# A minibinder against a DUF4258 domain-containing protein

Target, from unclassified Desulfobacteraceae: MHIISDESNPPWKIWEEYERITIGSREYAKVGKRLYTRHTVERTYPAIMGGRSIAPGFIEDAIRTGTTRKVTVNGVERTIHTSGTVQVITEQDGNIVVTVNPFSGGQLK

Starting binder, 90 residues: LRIVLEAKSKEELKELLKKIKEKIEKNEEVKFGNPEVWKPKPSYKGPLAVSVGQRGDGIWKAYIYPPNSKAKSVDKESLLKAIEEIEKKL

Backbone model:
Amino acid sequence: MHIISDESNPPWKIWEEYERITIGSREYAKVGKRLYTRHTVERTYPAIMGGRSIAPGFIEDAIRTGTTRKVTVNGVERTIHTSGTVQVITEQDGNIVVTVNPFSGGQLK
Amino acid sequence: LRIVLEAKSKEELKELLKKIKEKIEKNEEVKFGNPEVWKPKPSYKGPLAVSVGQRGDGIWKAYIYPPNSKAKSVDKESLLKAIEEIEKKL
Repeated sequence: MHIISDESNPPWKIWEEYERITIGSREYAKVGKRLYTRHTVERTYPAIMGGRSIAPGFIEDAIRTGTTRKVTVNGVERTIHTSGTVQVITEQDGNIVVTVNPFSGGQLK
Repeated sequence: LRIVLEAKSKEELKELLKKIKEKIEKNEEVKFGNPEVWKPKPSYKGPLAVSVGQRGDGIWKAYIYPPNSKAKSVDKESLLKAIEEIEKKL
């Protein structure tokens, strides 16, 4: 077991409990040093709460150490970070977490 | 309290979970990481966020989170249930 900082293992909360910020017309949760969409936060929820059970630590792992691929969606560059069982889609090269998906059907079952 | 477990294989993670479960069942303190220590004195009872998976480099990780990161310890039964959910996913 390793010493884990808030930056590498951000706290898990429900959307309503995170500090939030609005940029333009979009609201984000401040999670560690990143901004999460509401959709991303809800995917961190356990399945019993309707989520995908993807802890923020897995999201950080994927952003920090995952393989990356760039795509452009509606003129906005997105980075796809892939690490084992998760795929994380960000804007601004990791600053904004747009969504997260299970990558290999058995990732967080 | 934010619990993070790492292992180099699925089998090693299963053994770690077994050892931790045995300590929890005996009401022994369990050190998960500095400064994260589970103590039998509960401060939270209820659902826990649970994740388990393999990182791209092959390392297996499991996470157990109370919904409020300020909780210093979680109920014994809630924690055991969370560990068993991880075991089912392995």

The site includes the target's loop around N9 and W12, a patch around P46, a helix bearing F58 and D61, the S83–T85 segment and the C-terminal tail. The binder meets it mainly with strands 2 and 3. All structures here, and all verdicts on whether a change helps or harms binding, are computed rather than measured. Each mutant is built on the incumbent, the best design so far, and compared with it.

## The binder's N-terminus and strand 2

The first mutant is R2→Q/E6→I. Binder R2 forms a salt bridge with target D6, hydrogen-bonds to the target's N9 backbone and rests on its P11; binder E6 grazes target H2. With these changes the binder is predicted to bind more strongly, and the mutant becomes the incumbent. Q2 hydrogen-bonds to the backbone of target N9 and P10, while I6 only brushes target M1. The pose shifts, and binder K61 and Y63 gain hydrogen bonds to target N9, which may outweigh the lost salt bridge.

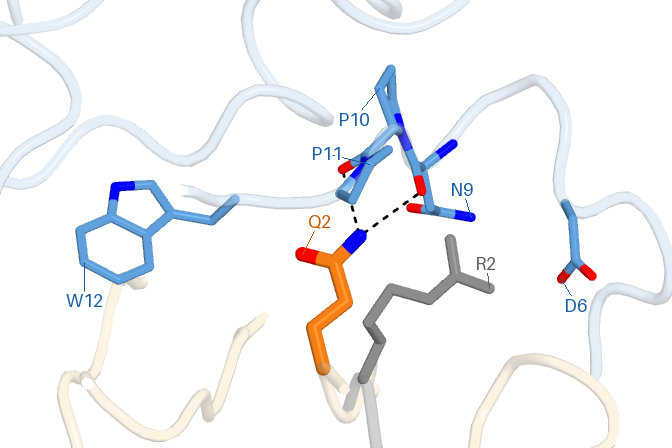
R2→Q beside target D6, N9, P10 and P11, with the old side chain gray, the new one orange and target residues blue. Only one of the repeated predictions is pictured each time, with dashes for its possible hydrogen bonds; only those that persist from model to model count as bonds in the text.

S51→E replaces a strand 2 serine that hydrogen-bonds to the backbone of target S53 and A55. Grafting it onto the incumbent greatly loosens the modelled grip. The glutamate lies against target F58 without those bonds, and binder Q54 and G56 lose their backbone bonds to target T85 and S83. It is probably too long to sit where serine does.

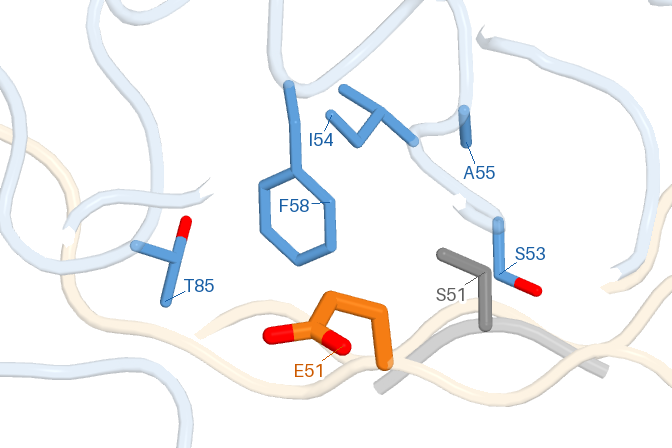
S51→E with target S53, A55 and F58.

In G56→S/P67→V/K89→Y, binder G56 starts with a backbone bond to target S83, while P67 and K89 skim target W12 and K109, respectively. If you make these changes, predicted binding stays about level, and the incumbent stands. V67 packs against target M49 and Y89 against target K109, but S56 only grazes target S83 and G84. Gains and losses may cancel.

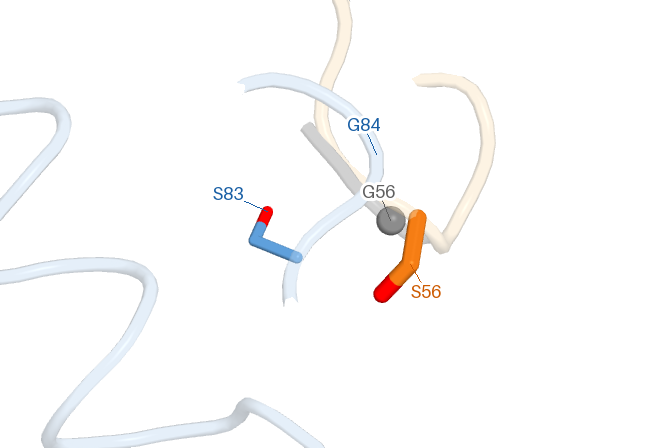
G56→S next to target S83 and G84.

Q2→F/G53→F alters the glutamine bonded to the target's N9–P10 backbone and a strand 2 glycine lightly touching target F58 and T85. The pair appears highly detrimental to predicted binding. No reliable pose emerges, so there are no new contacts to interpret.

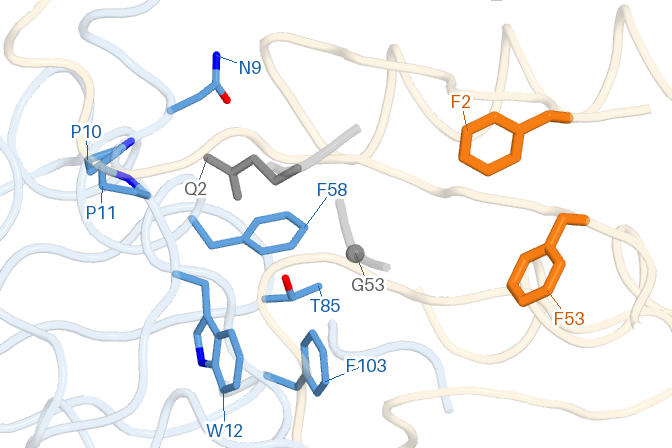
Q2→F/G53→F laid onto the incumbent's pose, with target N9, P10, F58 and T85.

G53→F alone changes only that glycine near target F58 and T85. Against the incumbent, it is predicted to leave a far poorer binder. The ring packs against target F58, V86 and L108, but the bonds from binder S51 to target A55 and binder Q54 to target T85 disappear. Its bulk likely props the strand away from the target.

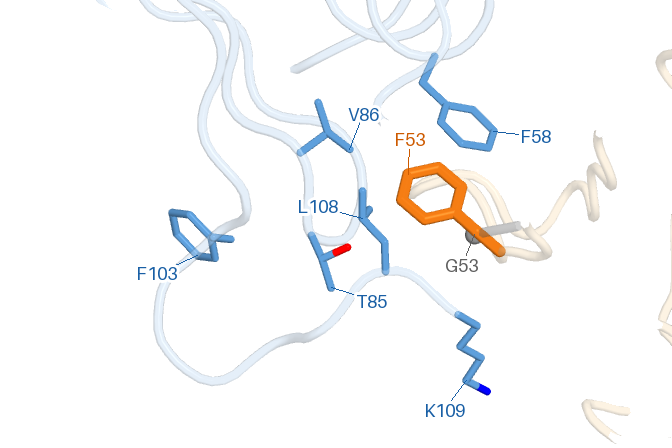
G53→F among target F58, T85, V86 and L108.

G53→S/R55→G puts a smaller side chain at the same position and removes the arginine lying against target D61. One would expect this mutant to bind much more weakly. S53 contacts target F58 and hydrogen-bonds to target T85, yet the same S51 and Q54 bonds are lost, and binder D57 comes close to the like-charged target D61. Even serine may crowd the strand, though either change could contribute.

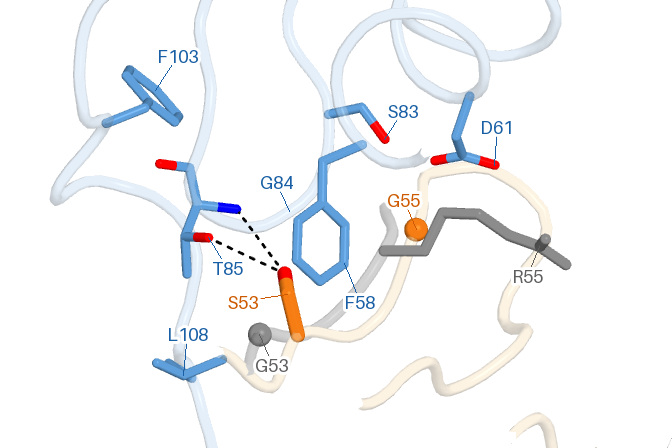
G53→S/R55→G with target F58, D61 and T85.

Q2→R restores the original arginine in place of the glutamine bonded to target N9 and P10, keeping binder I6. So changed, the binder is predicted to bind far less strongly. R2 bonds to the target's N9 backbone and rests on its P11, but lacks both the bond to target P10 and the earlier salt bridge. Glutamine's shorter, neutral side chain seems a better match for this loop's backbone.

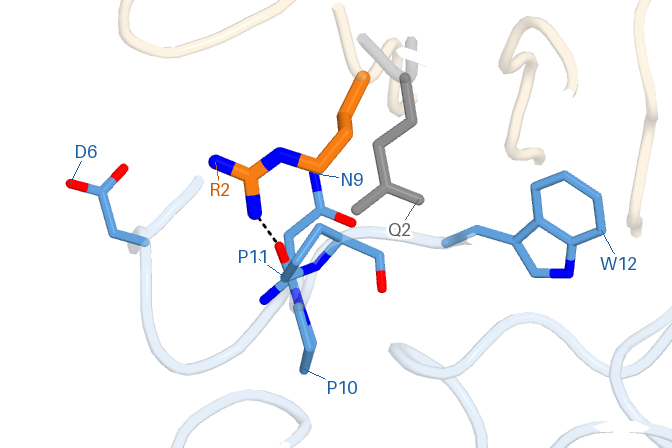
Q2→R beside target N9, P10 and P11.

## Around the target's P46 patch and tail

P67→M changes a binder loop proline that only skims target W12. Grafting it onto the incumbent improves the modelled grip, and the methionine is carried forward. M67 packs against target P46 and I48. A long, flexible, nonpolar side chain can plausibly cover a hydrophobic patch beyond proline's reach.

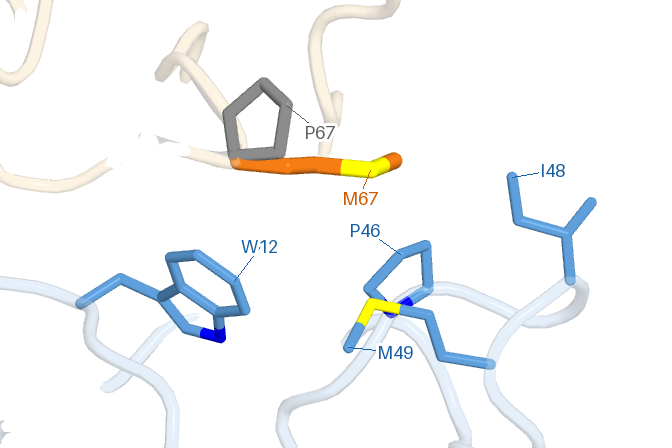
P67→M with target W12, P46, I48 and M49.

G53→S/W60→S changes the glycine, now grazing target F58, T85, Q107 and L108, and a strand 3 tryptophan with no stable target contact. If you make these changes, predicted binding drops sharply. S53 again contacts target F58 and bonds to target T85, while S60 makes no lasting contact. The contacts do not explain the drop; crowding at position 53 or loss of the tryptophan's support within the binder could be responsible.

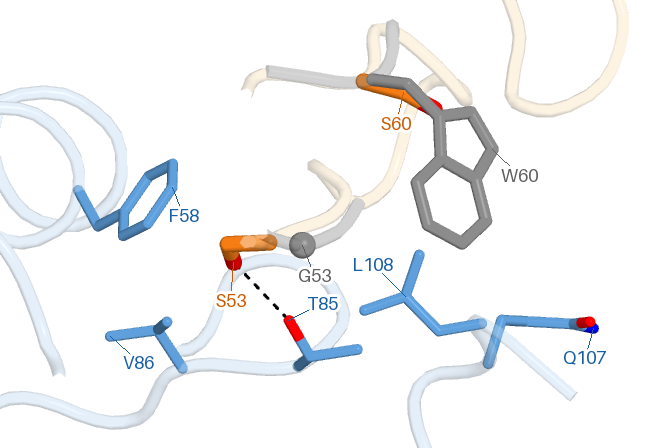
G53→S/W60→S with target F58, T85, Q107 and L108.

In E36→V/V50→I/K89→L, binder E36 has no stable target contact, V50 brushes target S53, and K89 of helix 2 lies against target K109. The combination appears beneficial to predicted binding and becomes the incumbent. V36 stays out of contact, I50 packs against target K109, and L89 against target L108 and K109. Binder S51 gains a hydrogen bond to target Q107, and binder V52 pairs backbones with target L108. More nonpolar surface and one less positive charge near the target's lysine probably settle the tail, although no single change can be credited.

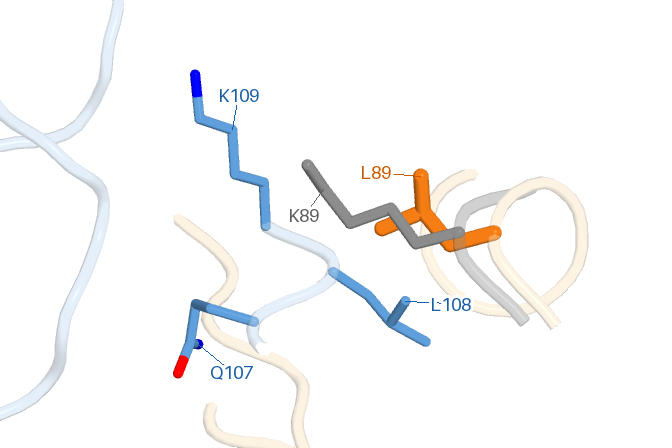
K89→L beside target Q107, L108 and K109.

## Strand 3 and the neighbouring loops

K61→P/Y65→N/K72→R covers three binder positions: K61 lies on target F58 and forms a salt bridge with target D61, Y65 packs against target W12, and K72 has no stable contact. Against the incumbent, the result is predicted to be a much poorer binder. P61 and N65 still touch target F58 and W12, but the salt bridge is gone, the pose shifts and tail contacts are lost. Proline, lacking a backbone NH, may also distort strand 3.

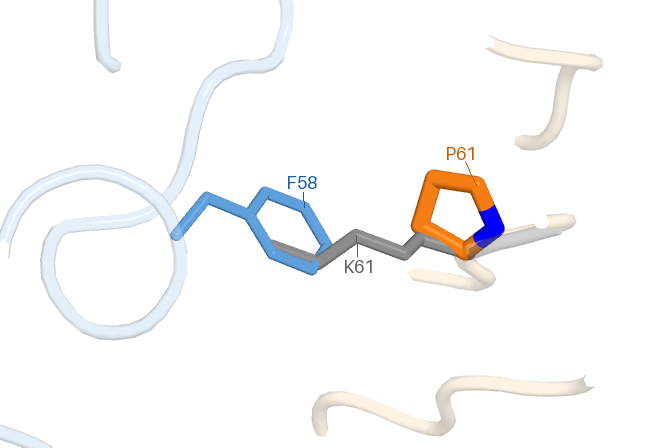
K61→P near target F58, with the old binder laid onto the new pose.

R55→H/Y63→N/Y65→G changes the arginine on target D61, the tyrosine on target W12, and binder Y63, which hydrogen-bonds to target N9 and packs against target N9, A55, G57 and F58. One would expect far weaker binding. H55 still meets target D61, but N63 touches only target W12 and A55, and G65 makes no stable contact. Removing both rings likely hollows out the interface.

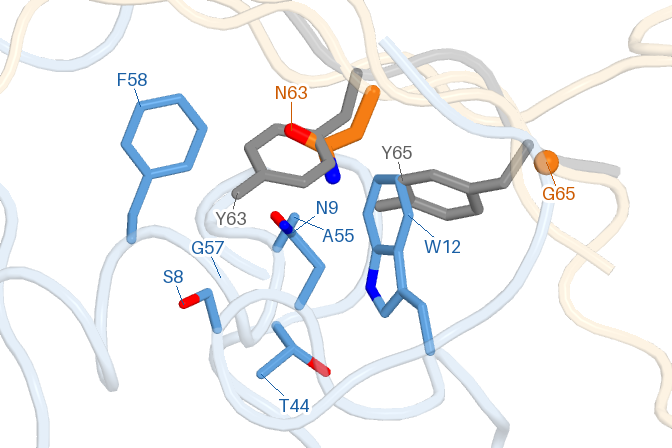
Y63→N and Y65→G with target N9, W12, A55, G57 and F58.

P66→E replaces a binder loop proline that grazes target W12. With this change the binder is predicted to bind less strongly. E66 makes no stable contact, and binder I50, S51 and V52 lose contacts with the target's tail, although binder R55 gains a salt bridge to target D61. The proline may help by stiffening its loop.

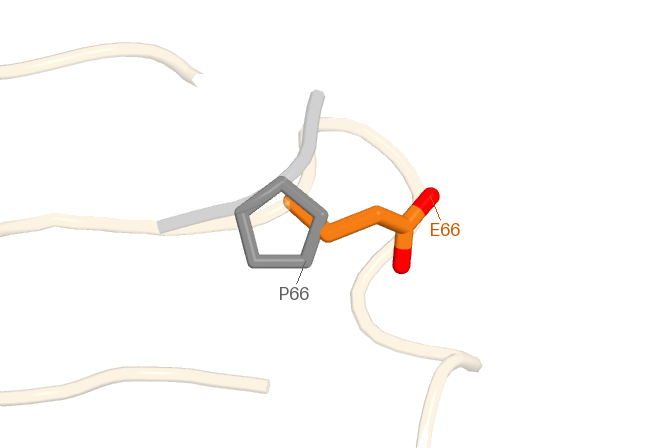
P66→E, with no target residue close enough to draw.

In A49→L/Y63→F/K72→M, binder A49 starts against target P46, Y63 bonded to target N9, and K72 out of contact. Grafting these changes onto the incumbent greatly loosens the modelled grip. L49 reaches target W12 as well as P46. F63 keeps target A55, G57 and F58 but loses target N9, while the pose shifts and tail contacts break. The missing hydroxyl or the added bulk at position 49 could be to blame.

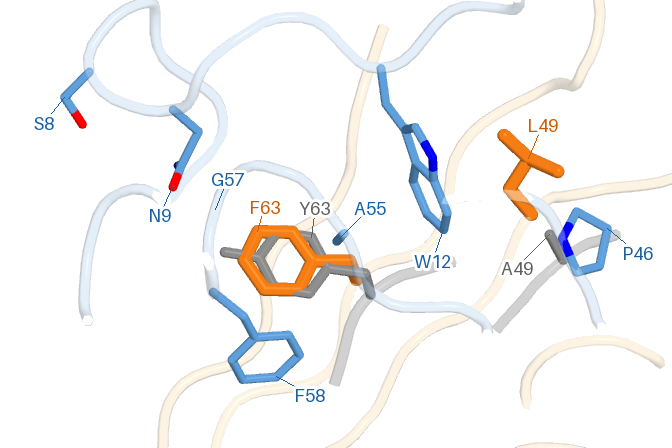
Y63→F and A49→L with target N9, W12, P46 and F58.

K72→I changes only that loop lysine, which has no stable target contact. If you make this change, predicted binding goes down. I72 makes no lasting contact either, yet binder S51 and V52 lose their bonds to the target's tail. The effect seems indirect, and the contacts do not show how it arises.

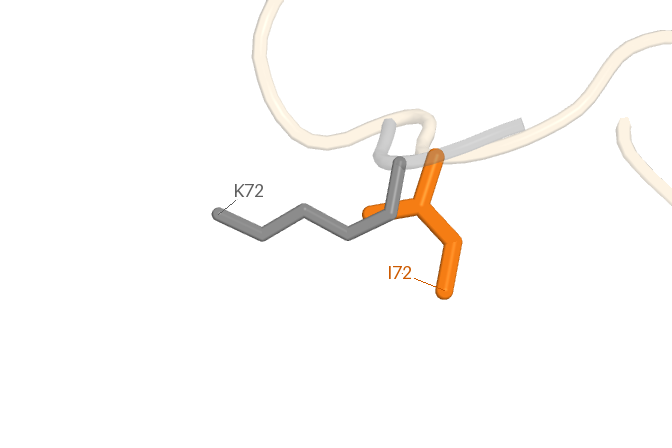
K72→I, with no target residue near enough to show.

R55→G on its own removes the side chain lying against target D61. It appears detrimental to predicted binding. G55 only skims the target, and binder V52 lets go of target Q107 and L108. Arginine probably offers both packing and a favorable charge beside the aspartate, and glycine may also slacken strand 2.

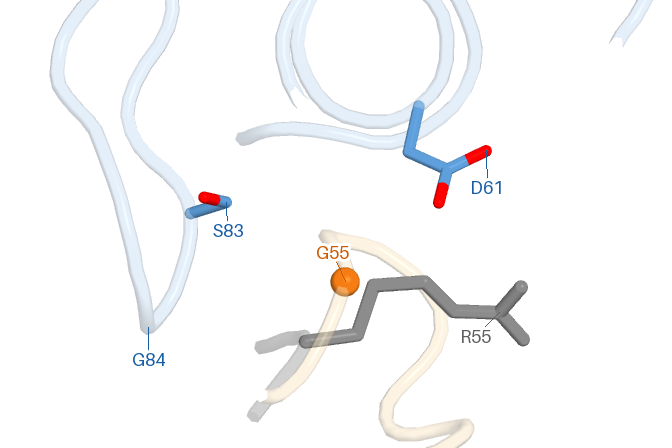
R55→G with target D61, S83 and G84.

Y63→N/S69→D changes the tyrosine spanning target N9 to F58, and a loop serine that touches target K13 and hydrogen-bonds to target E17. Against the incumbent, this is predicted to leave a far poorer binder. N63 retains only target A55, and D69 puts a negative charge near target E17. Lost packing and repulsion plausibly both contribute.

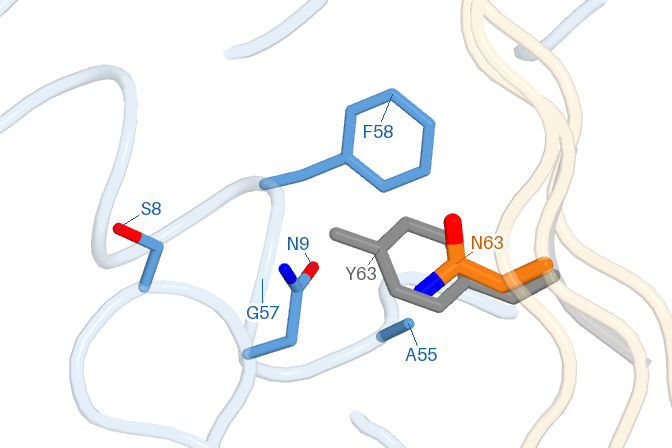
Y63→N with target N9, A55, G57 and F58.

R55→K/G56→I replaces the arginine on target D61 and the glycine whose backbone bonds to target S83. One would expect this mutant to bind more weakly. K55 still lies against target D61, but I56 only brushes target T65, and the bond to target S83 is gone, as is binder V52's bond to target Q107. This loop may need glycine's flexibility to make its backbone bond, though the lysine's part is unresolved.

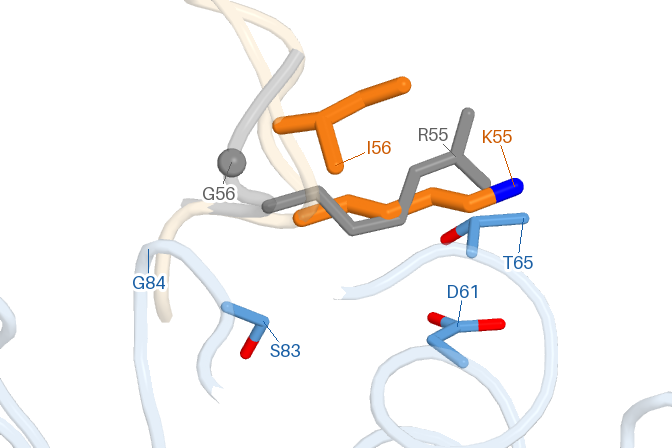
R55→K/G56→I with target D61, T65, S83 and G84.

## What the target wants from a binder

The best design carries R2→Q/E6→I/E36→V/V50→I/P67→M/K89→L. It has a confidently modelled interface and is predicted to bind far better than the start.

Final sequence: LQIVLIAKSKEELKELLKKIKEKIEKNEEVKFGNPVVWKPKPSYKGPLAISVGQRGDGIWKAYIYPMNSKAKSVDKESLLKAIEEIEKLL

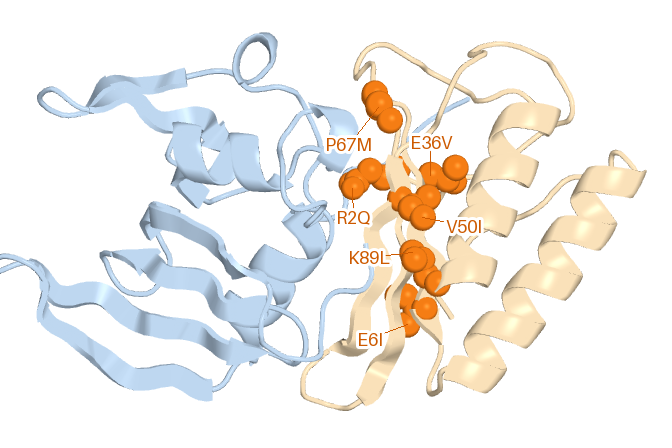
The final complex, target pale blue and binder pale orange, with side chains that differ from the start as orange spheres.

The predictions favor a close-fitting strand 2, with a small hydrogen-bonding serine at binder position 51, glycine at 53, and backbone bonds from binder V52, Q54 and G56 to target L108, T85 and S83. They favor glutamine at binder position 2 for the target's N9–P10 backbone, and positively charged binder R55 and K61 beside target D61. Binder Y63 and Y65 supply aromatic packing from target F58 across to W12, though neither was changed alone.

At the edges, the predictions favor nonpolar side chains: binder M67 on the target's P46 patch, and binder I50 and L89, introduced together, on the target's tail, where binder W60 also packs in the final model.

They argue against bulk at binder positions 51 and 53, proline in strand 3, trimming the tyrosines, and acidic residues near target E17. Binder P66 and K72 are also best kept, although they scarcely touch the target.